Scientist: What is the target?

Colleague: A halobacterial output domain-containing protein from Halobacteriales, possibly just one domain of it. The site combines a largely hydrophobic helical surface, a neighbouring strand and acidic loops.

Scientist: The target sequence is: MYEYELDDDEPPSEGIPMVVAAVEDCSLTEMTQLGKRIDPDALNRLLEEAPDDEMRVRFRYSGYGVSVTCDEVRVDEAPADFP

The starting antibody Fv, numbered sequentially along each chain, is: VH: DVQLQESGPSLVKPSQTLSLTCSVTGDSITSDDWSWIRKFPGNRLEYMGYVSYSGGTVYNPSLKSRISITRDTSKNQYYLDLNSVTTEDTATYYCANGGLRYWGQGTLVTVSA VL: DIVLTQSPATLSVTPGNSVSLSCRASQSLKLFAHWYQQKSHESPRLLIKYLIVQVSGIPSRFRGRGRGTRFRLSINSVETEDFGMYFCQQSASPIYTFGGGTKLEIK

This is the structural model for those sequences.
Amino acid sequence: MYEYELDDDEPPSEGIPMVVAAVEDCSLTEMTQLGKRIDPDALNRLLEEAPDDEMRVRFRYSGYGVSVTCDEVRVDEAPADFP
Amino acid sequence: DVQLQESGPSLVKPSQTLSLTCSVTGDSITSDDWSWIRKFPGNRLEYMGYVSYSGGTVYNPSLKSRISITRDTSKNQYYLDLNSVTTEDTATYYCANGGLRYWGQGTLVTVSA
Amino acid sequence: DIVLTQSPATLSVTPGNSVSLSCRASQSLKLFAHWYQQKSHESPRLLIKYLIVQVSGIPSRFRGRGRGTRFRLSINSVETEDFGMYFCQQSASPIYTFGGGTKLEIK
């Protein structure tokens, strides 16, 4: 489990691929685009408008389980049998 | 199990060129970027620059045109040349990979008349 | 240059107690902060990469966290082998910079 606290001006859609790339130790250019998994603008608007920690969005991205709020990105390692 | 080892002189006179070799084992130097770092007396660390996996270089502006980092892929070695040294270049010199995960043992280079 | 300021310069601790080492950057680093340990006559050892990612083989008592310009390395239940120098480092710029270090010593 990796937990990253977003900066005030850091949108969740930018934080998610950055955390996953850090865990993979790879460049952002090698990452699957977030937009193929979830609409980044819609995600950012949804989380911005929600009360703190009352909205948590969960999805799979790049073989990891991602859980995100307006303040935090959490990344779990996927099971070994997932691509 | 990447291993790095610095080699070169331990004493260099002012105005001369400091030349060091880093020998890399356990991986090909074309698979990573390769850095030089130095530690001054008083525990200050300075990142000097790197040579990339493709052979390009990036240098600390504080070293300006005095620094050259080169490599020889057939020997799996890369090199530091630092021109026109002064006593302020006295430091322990380390080679390391680009992510600074793997480091050599370090070699103390003293610049003295 | 991105300036990293570490505090305190020296931290005395009794083994078994927990400590937190601080690093402050002149600009936000996001995830591009890293922590190293260096013992006498040894090379630096990478402990934490990208703020929060523990390097393979590093004991779980070492944890990184931070936000914006403020970063911390926590050591839970300090062991005698943990004494030595600790450095933070940024990779947000192509030319990396290091903090001035914190010496962790036995109380």
């Amino acid at each position: 489990m990796y937990e990253y606290e977003l900066d005030d001006d850091e949108p969740p859609s930018e934080g998610i691929p950055m955390v996953v790339a850090a865990v993979e130790d790879c460049s952002l250019t090698e990452m699957t685009q977030l937009g193929k998994r979830i609409d980044p603008d819609a995600l950012n608007r949804l989380l911005e408008e929600a009360p703190d920690d009352e909205m948590r969005v969960r999805f799979r991205y790049s073989g990891y389980g991602v859980s995100v709020t307006c303040d935090e990105v959490r990344v779990d390692e996927a099971p070994a049998d997932f691509p | 199990d990447v291993q790095l080892q610095e080699s070169g002189p331990s004493l260099v006179k002012p105005s001369q060129t400091l030349s060091l070799t880093c020998s890399v084992t356990g991986d090909s130097i074309t698979s990573d970027d390769w850095s030089w770092i130095r530690k001054f007396p008083g525990n200050r660390l300075e990142y000097m620059g790197y040579v990339s996996y493709s052979g390009g270089t990036v240098y600390n502006p504080s070293l300006k045109s005095r620094i050259s980092i080169t490599r020889d892929t057939s020997k799996n070695q890369y090199y530091l040349d630092l021109n026109s040294v002064t006593t302020e270049d006295t430091a322990t010199y380390y080679c390391a990979n680009g992510g600074l995960r793997y480091w050599g043992q370090g070699t103390l280079v003293t610049v003295s008349a | 240059d991105i300036v990293l300021t570490q505090s305190p310069a020296t931290l005395s601790v009794t083994p078994g107690n927990s400590v937190s080492l601080s690093c402050r950057a002149s600009q936000s680093l996001k995830l591009f902060a890293h922590w190293y340990q260096q013992k006498s006559h040894e090379s630096p050892r990478l402990l934490i990469k990208y703020l929060i990612v523990q390097v393979s083989g590093i004991p779980s008592r070492f944890r990184g966290r931070g936000r914006g310009t403020r970063f911390r390395l926590s050591i839970n239940s300090v062991e005698t082998e943990d004494f030595g120098m600790y450095f933070c480092q940024q990779s947000a710029s192509p030319i990396y910079t290091f903090g001035g270090g914190t010496k962790l010593e036995i109380k």

How do they meet?

Colleague: All structures and binding effects here are computed, not measured. The light chain's CDR-L1 and CDR-L2 cover target Y2 and Y4 on the strand and M18, V19, A22 and V23 on the helix. In the framework, light-chain K49 and R67 form salt bridges with target D25 and D8, respectively.

Scientist: Heavy-chain G99 has no stable target contact, light-chain S28 hydrogen-bonds to target D7, and light-chain V53 rests against target Y2, A22 and V23. How would heavy-chain G99S with light-chain S28K/V53I change the interaction?

Colleague: It is predicted to strengthen it, making this the best design so far. Light-chain K28 forms salt bridges with target D7 and D9, and I53 keeps valine's partners. Light-chain L31 gains target A22, while light-chain R67 trades a backbone hydrogen bond to target L6 for a salt bridge with D7. Heavy-chain S99 makes no contact. Complementary charge and fuller packing plausibly help, though neither is tested alone.

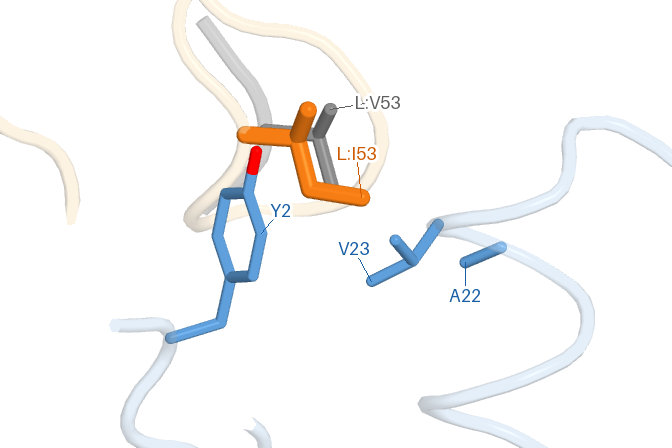
Light-chain V53I beside target Y2, A22 and V23, with the old side chain gray, the new one orange and target residues blue. The close-ups each come from a single predicted structure, whose polar contacts are dashed; the text follows the consensus of the predictions, so the two can differ.

Scientist: Light-chain A33 and A92 have no lasting contact with the target. If you tried A33L/A92L, what would you anticipate?

Colleague: A predicted improvement, and both are carried forward. Neither leucine engages the target, so contacts don't explain the gain.

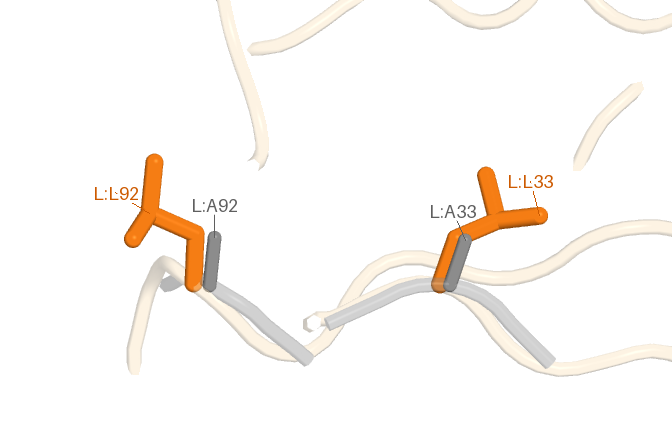
Light-chain A33L/A92L, with no target residue close enough to draw.

Scientist: Light-chain L31 lies against target Y4, M18, V19 and A22, while light-chain F32 only grazes M18. Is binding worse or better with L31I/F32R?

Colleague: Neither; predicted binding is about unchanged, so the best design so far stays. Light-chain I31 keeps those partners except target A22, and R32 has no stable contact. Isoleucine probably preserves enough hydrophobic packing, and the phenylalanine had little to lose.

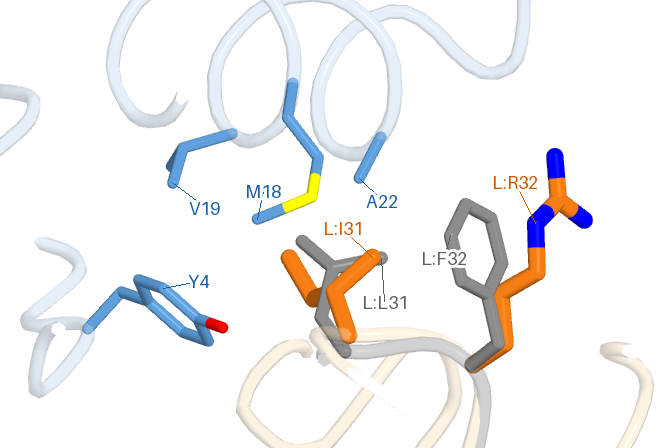
Light-chain L31I/F32R with target Y4, M18, V19 and A22.

Scientist: Light-chain Y50 touches target A22, light-chain I52 meets target Y2 and Y4, and light-chain I53 sits on target Y2, A22 and V23. Does Y50E/I52E/I53W bring stronger binding than the best design so far?

Colleague: No, predicted binding weakens sharply, and the candidate cannot be placed reliably. Glutamates seem ill suited to a hydrophobic patch on an acidic protein, and tryptophan may be too bulky.

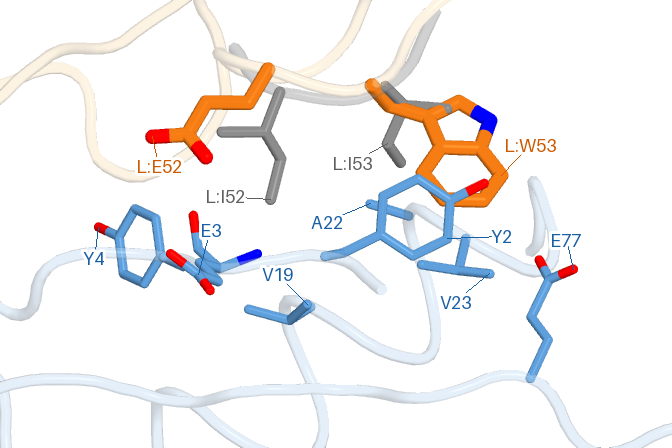
Light-chain I53W/I52E, laid onto the earlier design's pose, with target Y2, E3, Y4, V19, A22, V23 and E77.

Scientist: Take those same light-chain residues, covering target Y2, Y4, A22 and V23. How would Y50V/I52V/I53W change the interaction?

Colleague: It is expected to weaken it greatly, again leaving the binding mode uncertain. Added negative charge therefore isn't needed for such a loss. The shared tryptophan is a suspect, but both candidates also give up light-chain Y50 and I52.

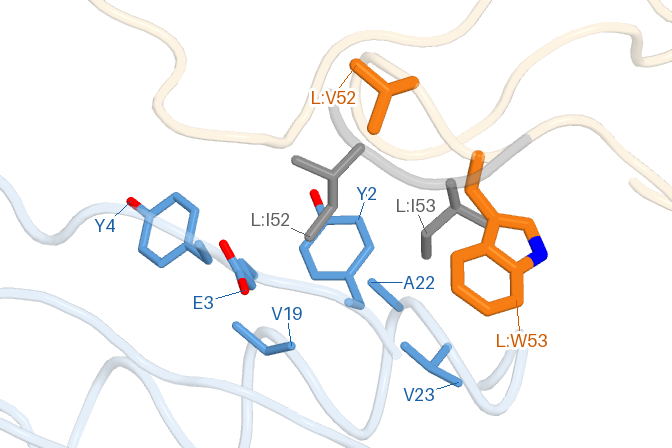
Light-chain I53W/I52V with target Y2, E3, Y4, V19, A22 and V23.

Scientist: Light-chain I52 and I53 both touch target Y2, with I52 also on Y4 and I53 on A22 and V23. What would you anticipate from I52L/I53V?

Colleague: A decline in predicted binding. Light-chain L52 keeps the tyrosines and adds target E3, while V53 retains isoleucine's partners. Since no partner is lost, shape may be the issue: leucine branches differently, and valine fills less space.

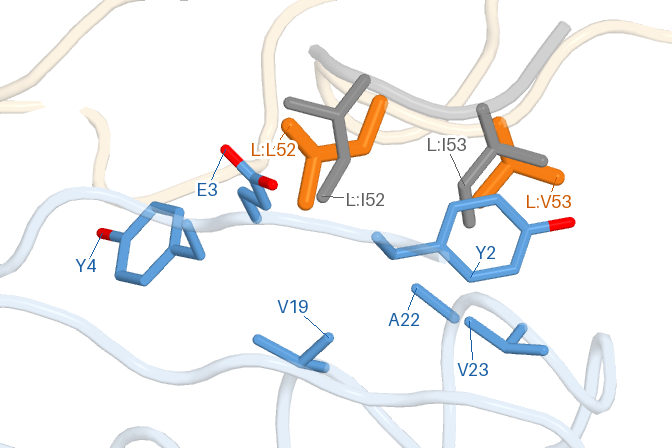
Light-chain I52L/I53V with target Y2, E3, Y4, V19, A22 and V23.

Scientist: Light-chain L31 spans target Y4, M18, V19 and A22, and light-chain Y50 also meets A22. Is binding worse or better with L31G/Y50G?

Colleague: Far worse in the prediction, with no dependable arrangement of the complex. Glycine has no side chain, so these substitutions probably strip away central packing and may loosen both loops.

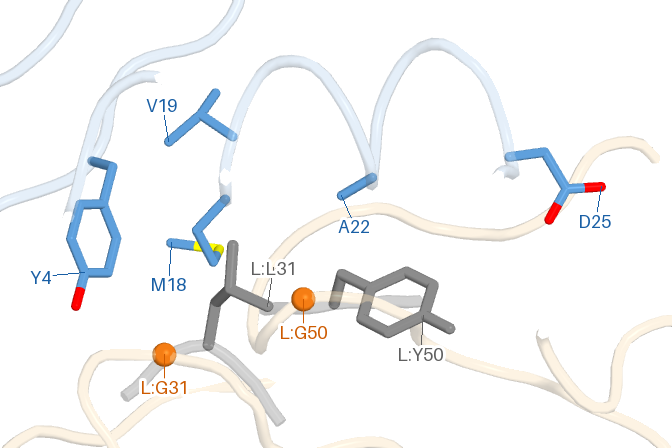
Light-chain L31G/Y50G with target Y4, M18, V19, A22 and D25.

Scientist: Heavy-chain Y53 has no stable target contact, and light-chain F32 just brushes target M18. Does heavy-chain Y53S with light-chain F32Y bring stronger binding?

Colleague: Yes, stronger binding is predicted, and this becomes the best design so far. Light-chain Y32 settles more fully against target M18, while heavy-chain S53 makes no contact. Aromatic rings pair well with methionine, so tyrosine is a plausible contributor, although the serine could act indirectly.

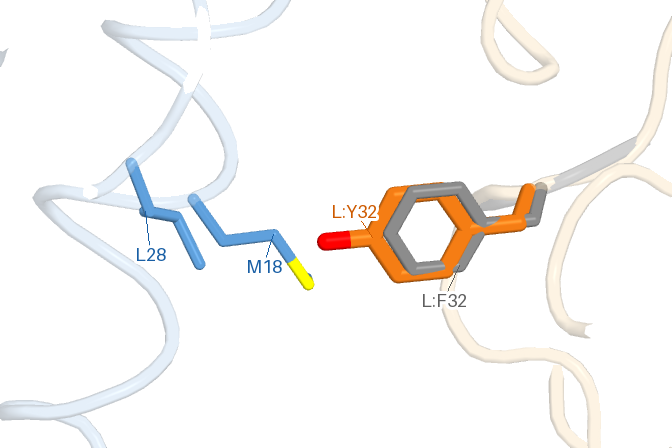
Light-chain F32Y with target M18 and L28.

Scientist: Now light-chain Y32 rests on target M18, light-chain K49 pairs with target D25, and light-chain Y50 touches target A22. How would Y32K/K49R/Y50W change the interaction?

Colleague: It would weaken it, according to the prediction. Light-chain R49 keeps the salt bridge, lies against target D25 and hydrogen-bonds to the backbone of A22, which light-chain W50 still touches. But light-chain K32 leaves target M18, light-chain L31 loses target A22, and light-chain I52 loses target Y2 and Y4. The lost packing apparently outweighs the new hydrogen bond.

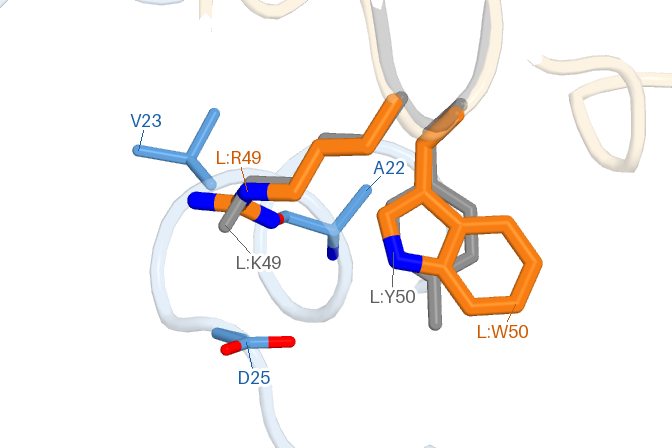
Light-chain K49R/Y50W with target A22, V23 and D25.

Scientist: Light-chain K28 forms salt bridges with target D7 and D9, and light-chain Y50 contacts target A22. If you tried K28P/Y50F, what would you anticipate?

Colleague: A decline in modelled binding. Light-chain P28 only skims target D7. Light-chain F50 stays on target A22, though light-chain L31 slips off it. Losing the charge pairing is a likely cause, but the missing tyrosine hydroxyl could matter too.

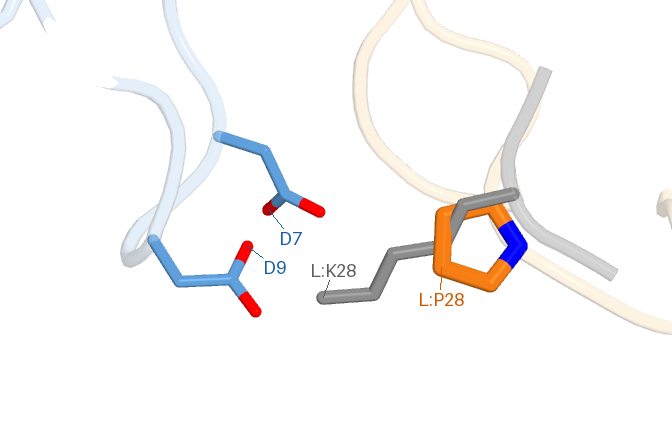
Light-chain K28P with target D7 and D9.

Scientist: Light-chain Y50, L51 and I53 contact target A22, Y4 and the Y2, A22 and V23 patch, respectively. Is binding worse or better with Y50L/L51F/I53V?

Colleague: Much worse, as computed, and no convincing placement emerges. Every new side chain is hydrophobic, which suggests that CDR-L2 needs the right shapes as well as nonpolar character.

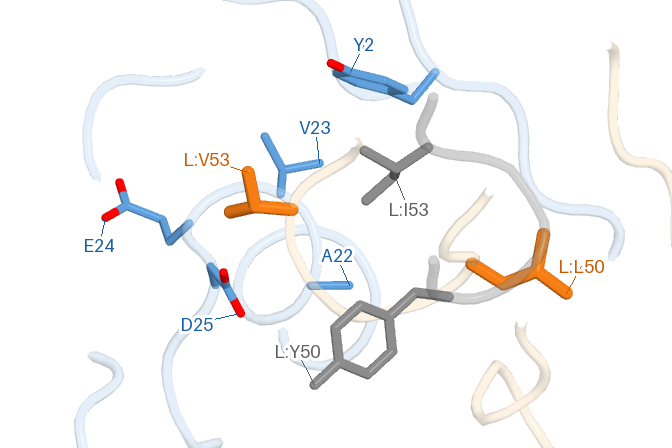
Light-chain I53V/Y50L, laid onto the earlier design's pose, with target Y2, A22, V23, E24 and D25.

Scientist: Light-chain Y32 lies on target M18, and light-chain L51 on target Y4. Does Y32M/L51I bring stronger binding?

Colleague: No, predicted binding weakens. Light-chain M32 has no stable contact, and I51 hardly reaches target Y4. Light-chain L31 loses target A22 and light-chain I52 loses target Y2, although light-chain R67 gains packing against target D7. Even these modest changes seem to loosen the hydrophobic fit.

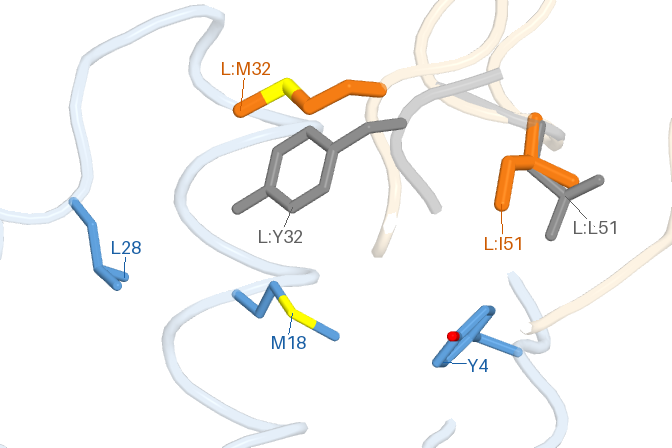
Light-chain Y32M/L51I with target Y4, M18 and L28.

Scientist: Return to light-chain L31, on target Y4, M18, V19 and A22, and light-chain Y50, on A22. How would L31G/Y50Q change the interaction?

Colleague: It is predicted to weaken it severely, with the complex poorly defined. Glutamine at light-chain 50 offers no rescue over glycine, perhaps because it can replace neither the ring nor the missing leucine.

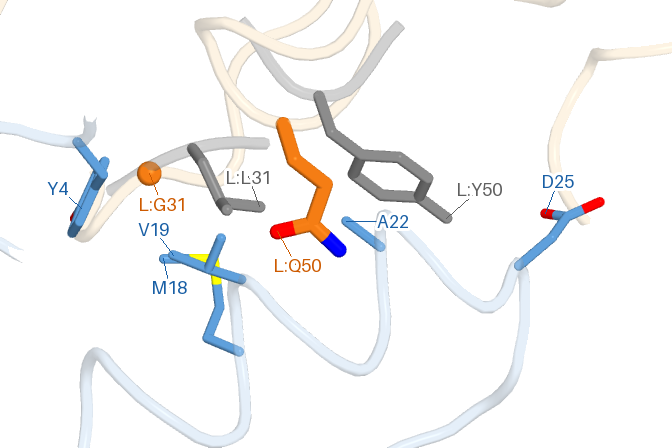
Light-chain L31G/Y50Q with target Y4, M18, V19, A22 and D25.

Scientist: Light-chain K28 pairs with target D7 and D9, while light-chain L31 links target Y4 to the helix. What would you anticipate from K28I/L31A?

Colleague: A steep predicted decline, without a trustworthy binding mode. Isoleucine cannot form salt bridges, and alanine is probably too short to span strand and helix. Light-chain Y50 is intact here, so keeping it is not enough.

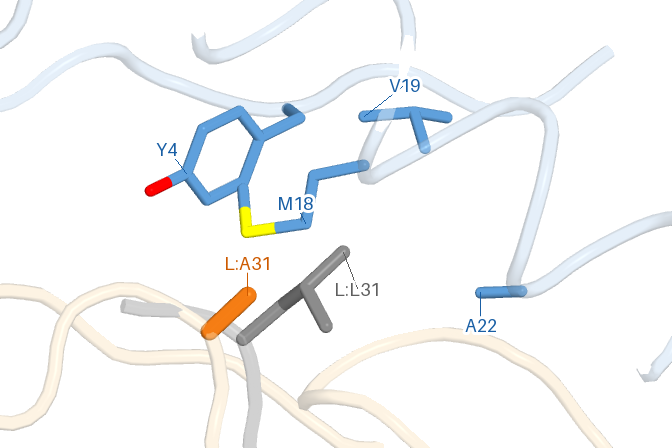
Light-chain L31A with target Y4, M18, V19 and A22.

Scientist: Light-chain L31 and L51 both touch target Y4, and L31 also meets M18, V19 and A22. Is binding worse or better with L31F/L51R?

Colleague: Considerably worse in the model, with the antibody's position unresolved. Phenylalanine may crowd a space that accepts leucine or isoleucine, and arginine puts a charge into hydrophobic packing. Either could be responsible.

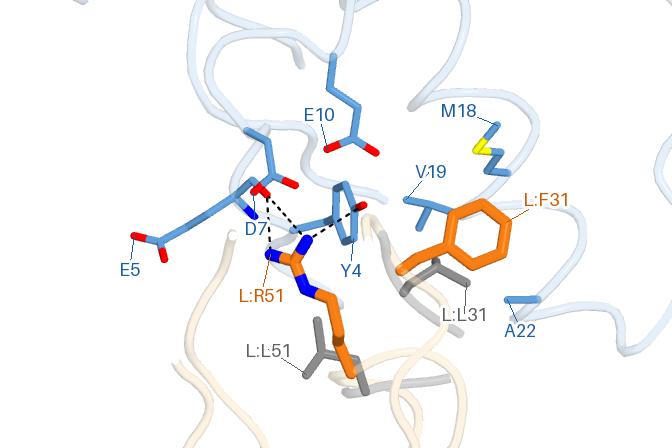
Light-chain L31F/L51R with target Y4, E5, D7, E10, M18, V19 and A22.

Scientist: Which design is best overall?

Colleague: The one with heavy-chain Y53S/G99S and light-chain S28K/F32Y/A33L/V53I/A92L. It is predicted to bind far better than the start, with a confidently modelled interface.

Its sequence is: VH: DVQLQESGPSLVKPSQTLSLTCSVTGDSITSDDWSWIRKFPGNRLEYMGYVSSSGGTVYNPSLKSRISITRDTSKNQYYLDLNSVTTEDTATYYCANGSLRYWGQGTLVTVSA VL: DIVLTQSPATLSVTPGNSVSLSCRASQKLKLYLHWYQQKSHESPRLLIKYLIIQVSGIPSRFRGRGRGTRFRLSINSVETEDFGMYFCQQSLSPIYTFGGGTKLEIK

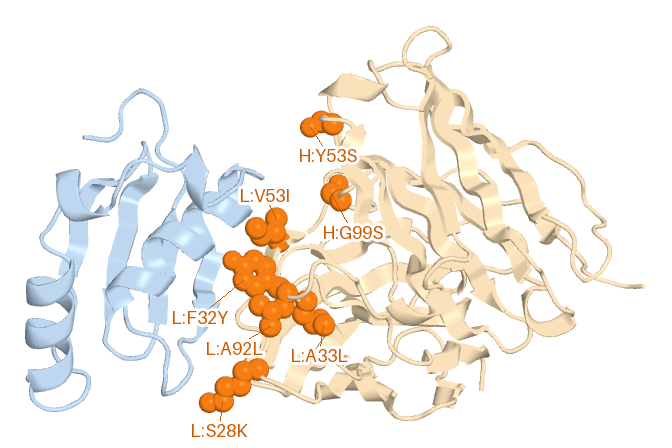
The whole final complex, target pale blue and binder pale orange, with side chains that differ from the start as orange spheres.

Scientist: What does this target want from a binder?

Colleague: The predictions favor a closely fitted hydrophobic centre bordered by positive charge, all supplied here by the light chain. At the centre, they favor leucine or isoleucine at light-chain 31, between target Y4 and the helix, and tyrosine at light-chain 32, which joins K30 against target M18. Light-chain Y50, L51, I52 and I53 cover target Y2, Y4, A22 and V23. At the rim, light-chain K28 pairs with target D7 and D9, light-chain K49 with target D25, and light-chain R67 with target E5 and D7.

They disfavor removing the charge at light-chain 28, putting tiny or bulky residues at light-chain 31, and adding charge or reshaping the side chains at light-chain 50 to 53. Since every candidate combines substitutions, these preferences remain inferences about individual positions.